# Mutating a minibinder against a multidrug transporter

The target is a multidrug transporter from Pseudomonadota.

Target sequence: MPKTVLHLFHADPSSLQTVPALAERILSAPSGELEVYLFGPAERMLADAEQAEFNSQIDALVKSGARVTTCIGIAQQIGAEAAFRSRNLALESAATAFPRFASEGASVISF

Starting binder sequence: DEKLKKEAKERTEFYKEALKKAGFKLVSLAFKEIDGIEFVEARFSNKDGESITILQFSEDKQDKLKNDPKVLEKILESQKYINN

Structure prediction before any mutation:
Amino acid sequence: MPKTVLHLFHADPSSLQTVPALAERILSAPSGELEVYLFGPAERMLADAEQAEFNSQIDALVKSGARVTTCIGIAQQIGAEAAFRSRNLALESAATAFPRFASEGASVISF
Amino acid sequence: DEKLKKEAKERTEFYKEALKKAGFKLVSLAFKEIDGIEFVEARFSNKDGESITILQFSEDKQDKLKNDPKVLEKILESQKYINN
């Protein structure tokens, strides 16, 4: 399977529940390669104490070997850069990340 | 679905900006359906022949994607030969 990128932008409950579930399924596939890219309102949920289940699911994906990347600009804006790096989240701007996804032959599913 | 069409148009502007500096331009925006799940396929390419395909599903179909692994596999398999 070629690389799949799950781009999570919206912070609605359905998106926050669906993306981690799909990520786990793709990561479990025999030939699946997965990255999750968080941007916009959804990235802010990584720093939201009220989103404990979502954050636990994201951290579990990282521990399972998925690359989880967030926008460096938003991380700096909200003062979360060091906290995100300590969780082994990658920080990369959308302007760099999306051309990289193209060079990797990825399909992007947007949420 | 008119809601999906409106959301896809707005989302496409985000990707245009994110891909602009790398020279990508929108080359197609198509509505597609696999196993009753409607989605939008936006394809961007640059001068070097690199391409990226972005899929967007309506909010009410996200639960079906989450709960039915065969549908997701079909959609991803349909993309296998599109991206370089």

Every structure and every effect on binding described here is predicted by computation, and none is measured.

## Design 1: K66→R

K66, in the binder's second helix, rests against target T18 and A21, while its backbone hydrogen-bonds to target R25. With arginine here, the design ranks better and becomes the current lead.

R66 keeps those contacts, reaches target Q17 and adds a hydrogen bond to T18. Its longer side chain, tipped with a guanidinium group rich in hydrogen-bond donors, probably suits this partly polar face of the target helix.

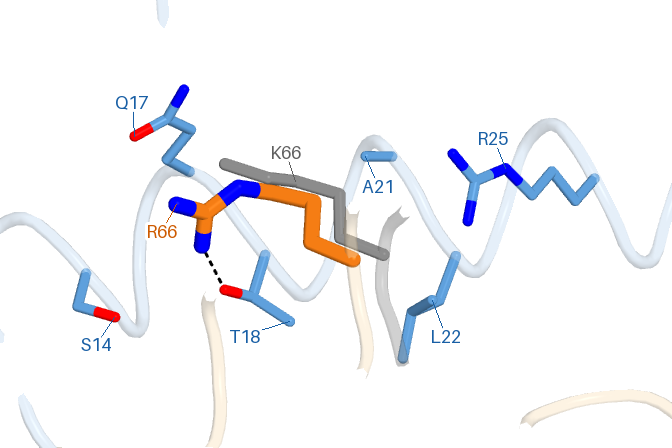
K66→R beside target S14, Q17, T18, A21, L22 and R25, with the old side chain gray, the new one orange and the target's residues blue. Throughout, dashed lines are the polar contacts of just the one model drawn; the discussion ignores those that don't recur across predictions.

## Design 2: R66→N

Asparagine replaces the arginine that lies along target Q17, T18 and A21. The design ranks far worse than the current lead.

N66 touches only T18, and the backbone hydrogen bond to target R25 is gone. The small, neutral amide seems too short to span this stretch of helix.

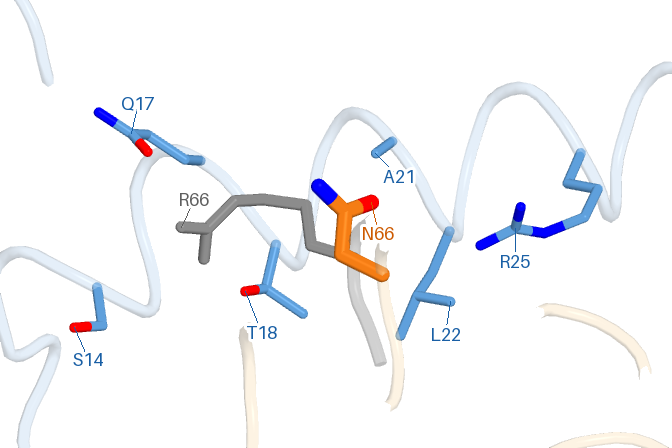
R66→N with target S14, Q17, T18, A21, L22 and R25.

## Design 3: L76→V

In the binder's third helix, L76 leans on target T4 and I26. Shortening it to valine is predicted to be harmless but brings no gain, so leucine stays.

V76 only grazes target S107 and I109. The particular contacts of leucine appear dispensable, at least when its replacement is also hydrophobic.

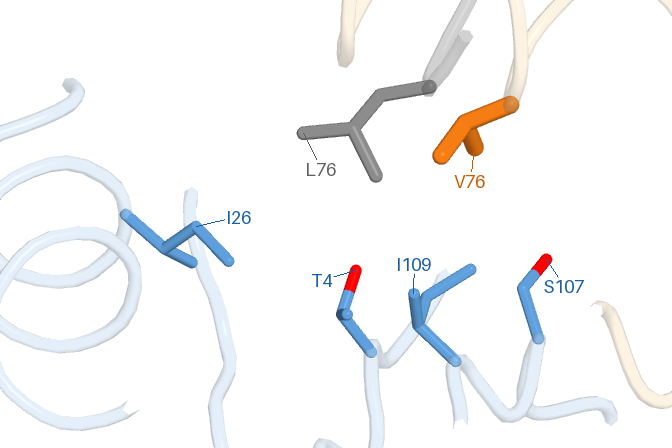
L76→V among target T4, I26, S107 and I109.

## Design 4: R66→T

Binder R66, which covers target Q17, T18 and A21, is changed to threonine. This mutation is predicted to be very harmful.

T66 still hydrogen-bonds to target T18 and, through its backbone, to R25, but no longer lies snugly against the helix. Binder Q62 also loses its hydrogen bond to target S14. The surviving bonds apparently cannot substitute for the surface a long side chain covers.

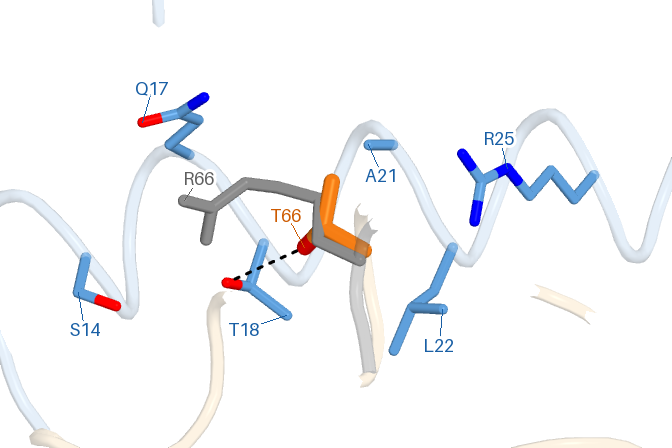
R66→T facing target S14, Q17, T18, A21, L22 and R25.

## Design 5: L19→I

L19, in the binder's first helix, nestles against target F98 and P99. Exchanging it for its isomer isoleucine gives a design that ranks worse.

I19 retains F98 but loses P99, and farther along the helix binder R11 gives up its hydrogen bonds to target S110. Isoleucine branches closer to the backbone, which may fit this hydrophobic patch less well and shift the helix.

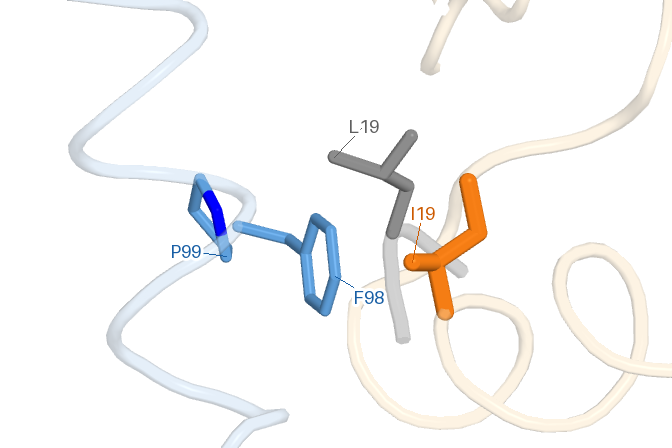
L19→I next to target F98 and P99.

## Design 6: R66→E

Glutamate reverses the charge at binder position 66, where arginine contacts target Q17, T18 and A21. The result ranks worse, and R66 is retained.

E66 holds on to T18, A21 and the backbone bond to target R25, but lacks the Q17 contact and the hydrogen bond to T18. The penalty is smaller than with the shorter asparagine or threonine, suggesting that reach matters more here than charge alone.

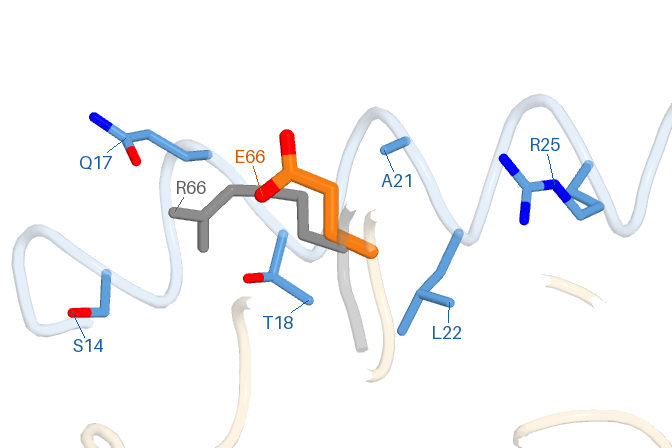
R66→E alongside target S14, Q17, T18, A21, L22 and R25.

## Design 7: L19→R

Binder L19, the hydrophobic partner of target F98 and P99, becomes arginine. The mutation is predicted to be harmful.

R19 finds no lasting contact with the target, and binder R11 again loses its hydrogen bonds to target S110. A charged group is probably a poor match for these nonpolar rings. Taken with isoleucine, this suggests that the site selects for both shape and hydrophobicity.

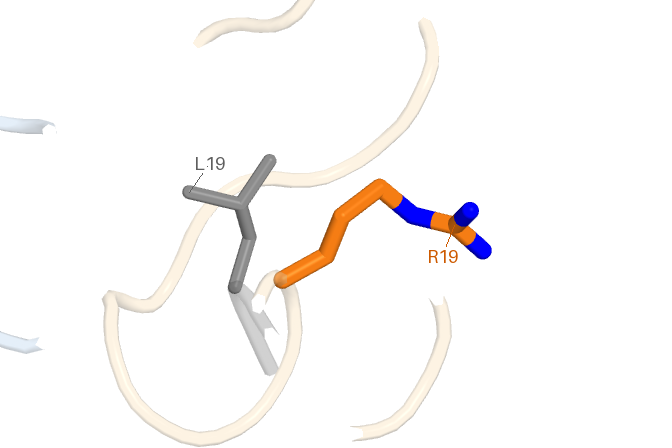
L19→R, with the old binder superimposed on the new pose and no target residue near enough to show.

## Design 8: E50→D

E50, on the binder's third strand, touches target S103. Aspartate keeps the charge with one methylene fewer, and the design ranks worse.

D50 makes no consistent contact with the target. Since the other contacts are unchanged, the lost reach toward S103 is the likeliest cause.

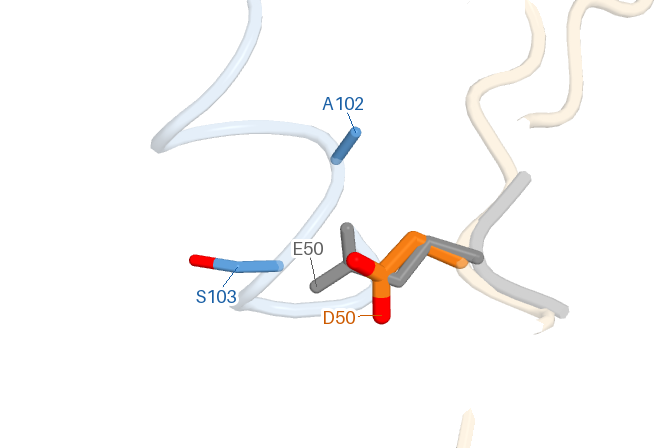
E50→D near target A102 and S103.

## Design 9: T53→Y

On the same binder strand, T53 pairs backbone to backbone with target V108. Placing tyrosine here is predicted to be harmful.

Y53 preserves that hydrogen bond, and its ring gains no target partner. Elsewhere a few contacts shift, with binder Y15 easing away from target S110, but they do not clearly explain the result.

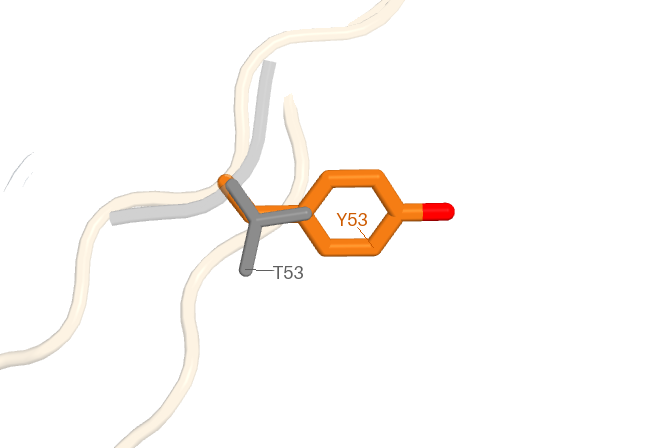
T53→Y, with no target residue close enough to appear.

## Design 10: A22→L

A22 sits in the loop after the binder's first helix, against target P99. When it is enlarged to leucine, the design ranks worse.

L22 reaches target A95 as well as P99. However, binder F14 loses target H7 and F39, and binder R11 loses a hydrogen bond to target S110. Extra bulk at the end of the helix may unseat the rest of it, outweighing the local gain.

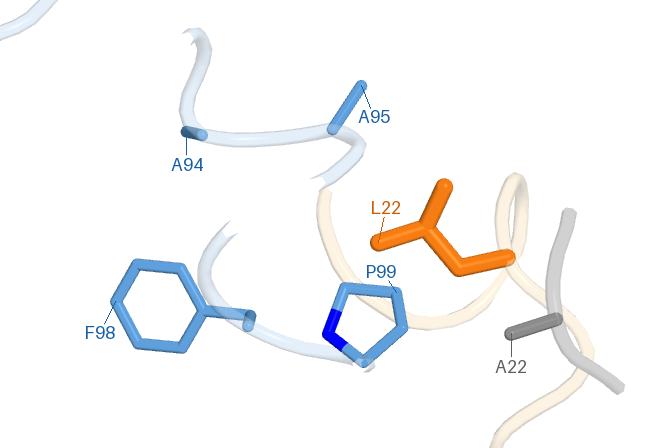
A22→L with target A94, A95, F98 and P99.

## Design 11: F57→W

F57, on the binder's third strand, lies against target I109. Substituting the larger aromatic tryptophan makes the design rank far worse.

W57 keeps I109 and adds target F111, so the contacts do not account for the drop. One possibility is that the indole is too bulky to sit comfortably where the binder and target strands meet.

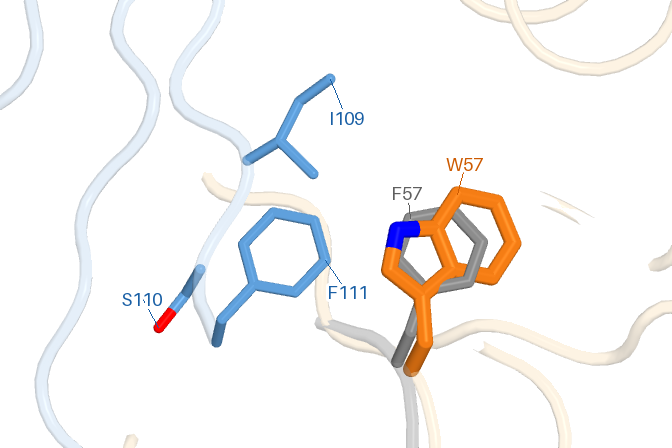
F57→W beside target I109, S110 and F111.

## Design 12: L76→N

Asparagine takes the place of binder L76, which meets target T4 and I26. The change is predicted to be strongly harmful.

N76 makes only glancing contact with T4. Binder Q79 parts from target S107, but that also happens with the harmless valine. The more plausible cause is polarity: an amide is costly to shield from water in a place that suits a hydrocarbon.

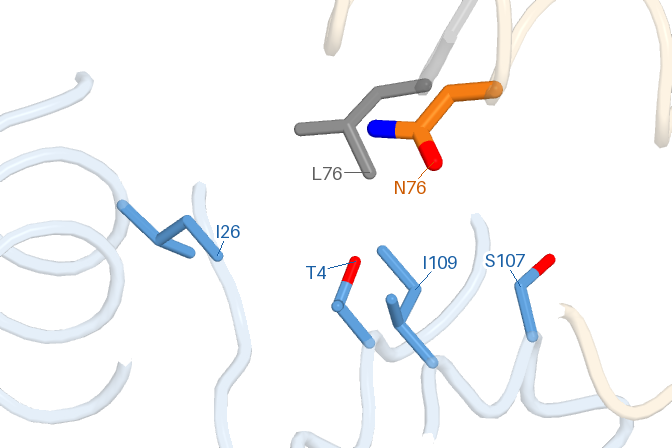
L76→N among target T4, I26, S107 and I109.

## Design 13: R11→T

From the binder's first helix, R11 hydrogen-bonds to target H10 and to both the side chain and backbone of target S110. A threonine at this position ranks worse.

T11 merely brushes H10 and S110, forming none of those bonds. It probably lacks the length to carry a donor from the helix across to the target strand.

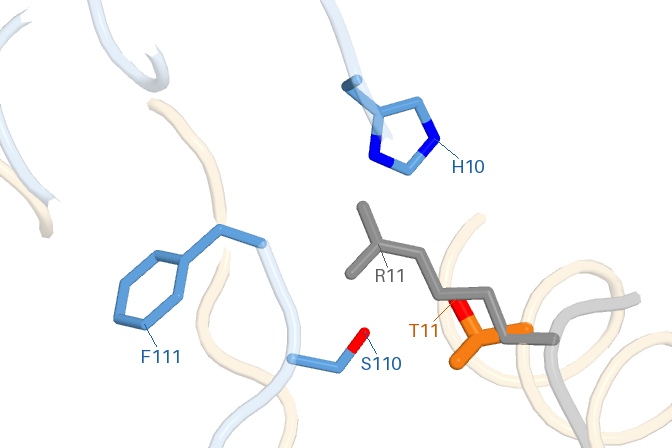
R11→T with target H10, S110 and F111.

## Design 14: D68→P

D68, in the loop between the binder's second and third helices, has only marginal contact with target R25. Mutation to proline is predicted to be harmful.

P68 has no stable target partner. Binder R66 loses its backbone bond to R25 and binder L55 loses target I109, although binder F57 gains contacts. Proline's restricted backbone may reshape the loop and displace its neighbors.

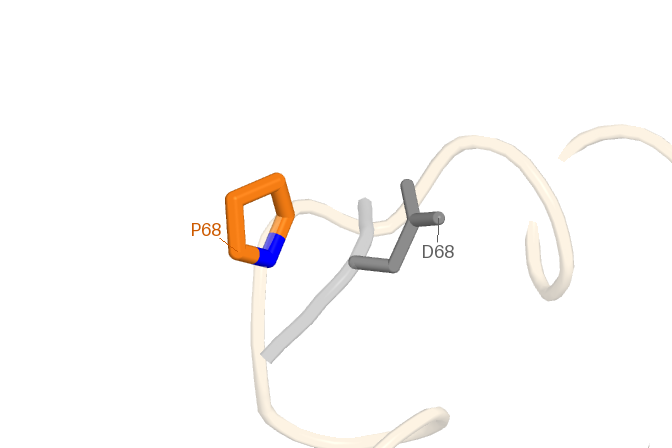
D68→P, with no target residue within drawing range.

## Design 15: P69→K

The next residue in that binder loop, P69, rests on target R25. Replacing it with lysine is predicted to be helpful, and this design, carrying R66 and K69, becomes the current lead.

K69 still lies against R25. Elsewhere, binder F57 gains a backbone hydrogen bond to target S110, though that bond also appears in designs that rank worse. Lysine and arginine are both positive, so attraction between them is no explanation. Removing proline may instead let the loop settle more comfortably.

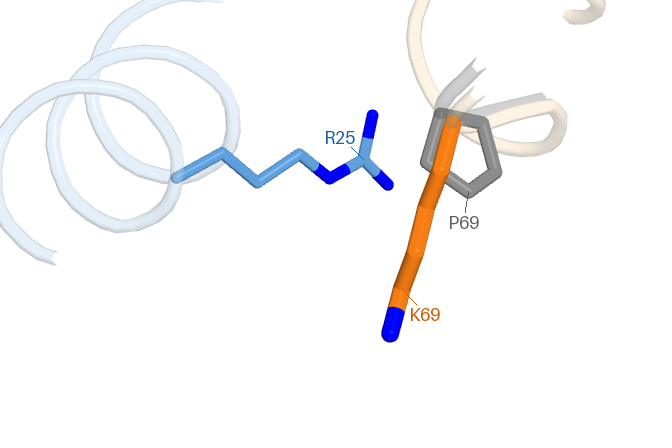
P69→K next to target R25.

## Design 16: Q62→N

In the current lead, Q62 occupies the loop after the third strand, hydrogen-bonding to target S14, S15 and T18 and touching target F111. With the shorter asparagine, the design ranks better. It becomes the current lead, adding N62 to R66 and K69.

N62 keeps all of these partners, giving up only a bond to the S15 backbone, and nearby binder E59 gains a hydrogen bond to target H10. A shorter amide may serve the same cluster of hydroxyls with less flexibility to lose.

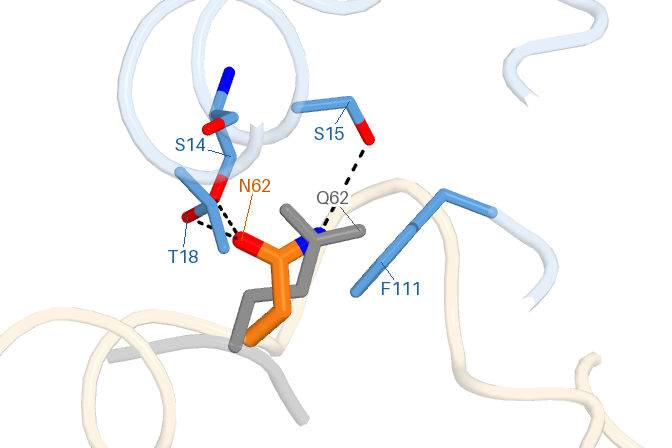
Q62→N among target S14, S15, T18 and F111.

## Design 17: L76→K

Binder L76, which now only skims target T4 and I109, is changed to lysine. The design ranks worse than the current lead.

K76 forms a hydrogen bond to T4, while binder R11 loses target F9 and F111. As with asparagine, a polar group seems unwelcome here. Lysine's long hydrocarbon stem may partly stand in for leucine, which would fit its smaller penalty.

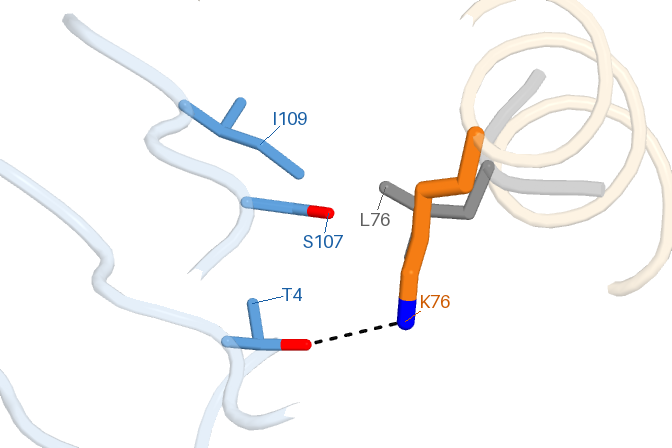
L76→K near target T4, S107 and I109.

## Design 18: E59→Q

Binder loop residue E59 hydrogen-bonds to target H10 and, through its backbone, to target S15. It also sits against target D12, which shares its negative charge. Neutralizing it to glutamine is predicted to be harmful.

Q59 keeps these contacts without the charge repulsion, yet binder F14 loses target H7, A94 and F98. The local contacts do not explain the outcome; the cost may lie in the altered seating of the binder's first helix.

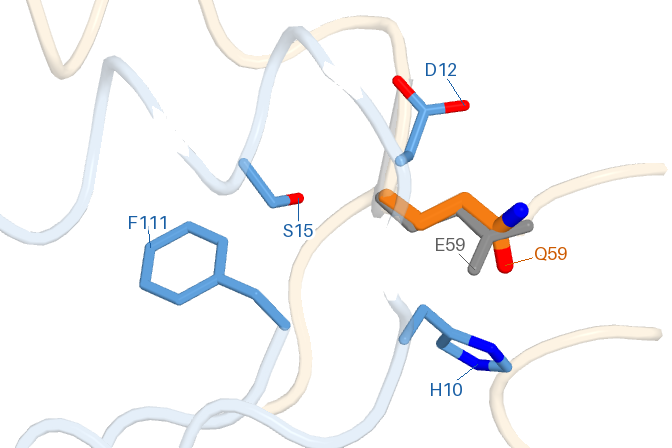
E59→Q with target H10, D12, S15 and F111.

## Design 19: E7→V

E7, early in the binder's first helix, has no persistent contact with the target. Valine leaves the ranking essentially unchanged and is not carried forward.

V7 likewise finds no regular partner, and contacts elsewhere are both gained and lost. The position probably lies too far toward the rim for this exchange to matter.

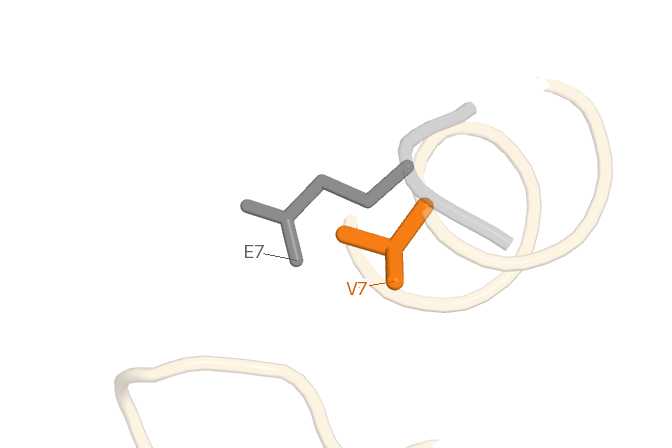
E7→V, with no target residue near enough to draw.

## The resulting design and what the target wants

The best design combines K66→R, P69→K and Q62→N. It ranks far better than the starting binder, and its interface is predicted with confidence.

Final binder sequence: DEKLKKEAKERTEFYKEALKKAGFKLVSLAFKEIDGIEFVEARFSNKDGESITILQFSEDKNDKLRNDKKVLEKILESQKYINN

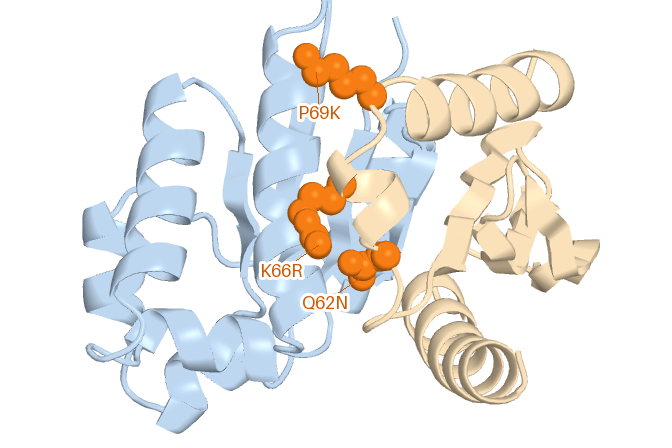
The final complex, with the target pale blue, the binder pale orange and the mutated side chains N62, R66 and K69 as orange spheres.

The predictions favor a binder whose third strand pairs with the target's last strand, with the backbones of binder T53, L55 and F57 bonding to target V108 and S110. Hydrophobic side chains at binder positions 52, 54, 55 and 57 cover the surrounding surface. Phenylalanine is strongly preferred to tryptophan at 57, threonine is preferred to tyrosine at 53, and glutamate to aspartate at 50.

On one flank, binder F14, Y15, A18, L19 and A22 meet the largely nonpolar patch around target F98 and P99. The models favor leucine at 19, a small residue at 22 and a long hydrogen-bond donor, arginine, at 11 to reach target S110.

On the other flank, the predictions favor a compact amide at binder position 62 for target S14, S15 and T18, and arginine at 66 to lie along target Q17, T18 and A21. Binder position 59 does better with glutamate than glutamine despite the nearby like charge, 69 with lysine than proline, and 76 with a hydrophobic residue.

The changes predicted to cost most are short side chains at binder position 66, asparagine at 76 and tryptophan at 57. Proline at 68 is also best avoided. An added contact is no guarantee of tighter predicted binding, as the mutations to L22, W57 and K76 each show.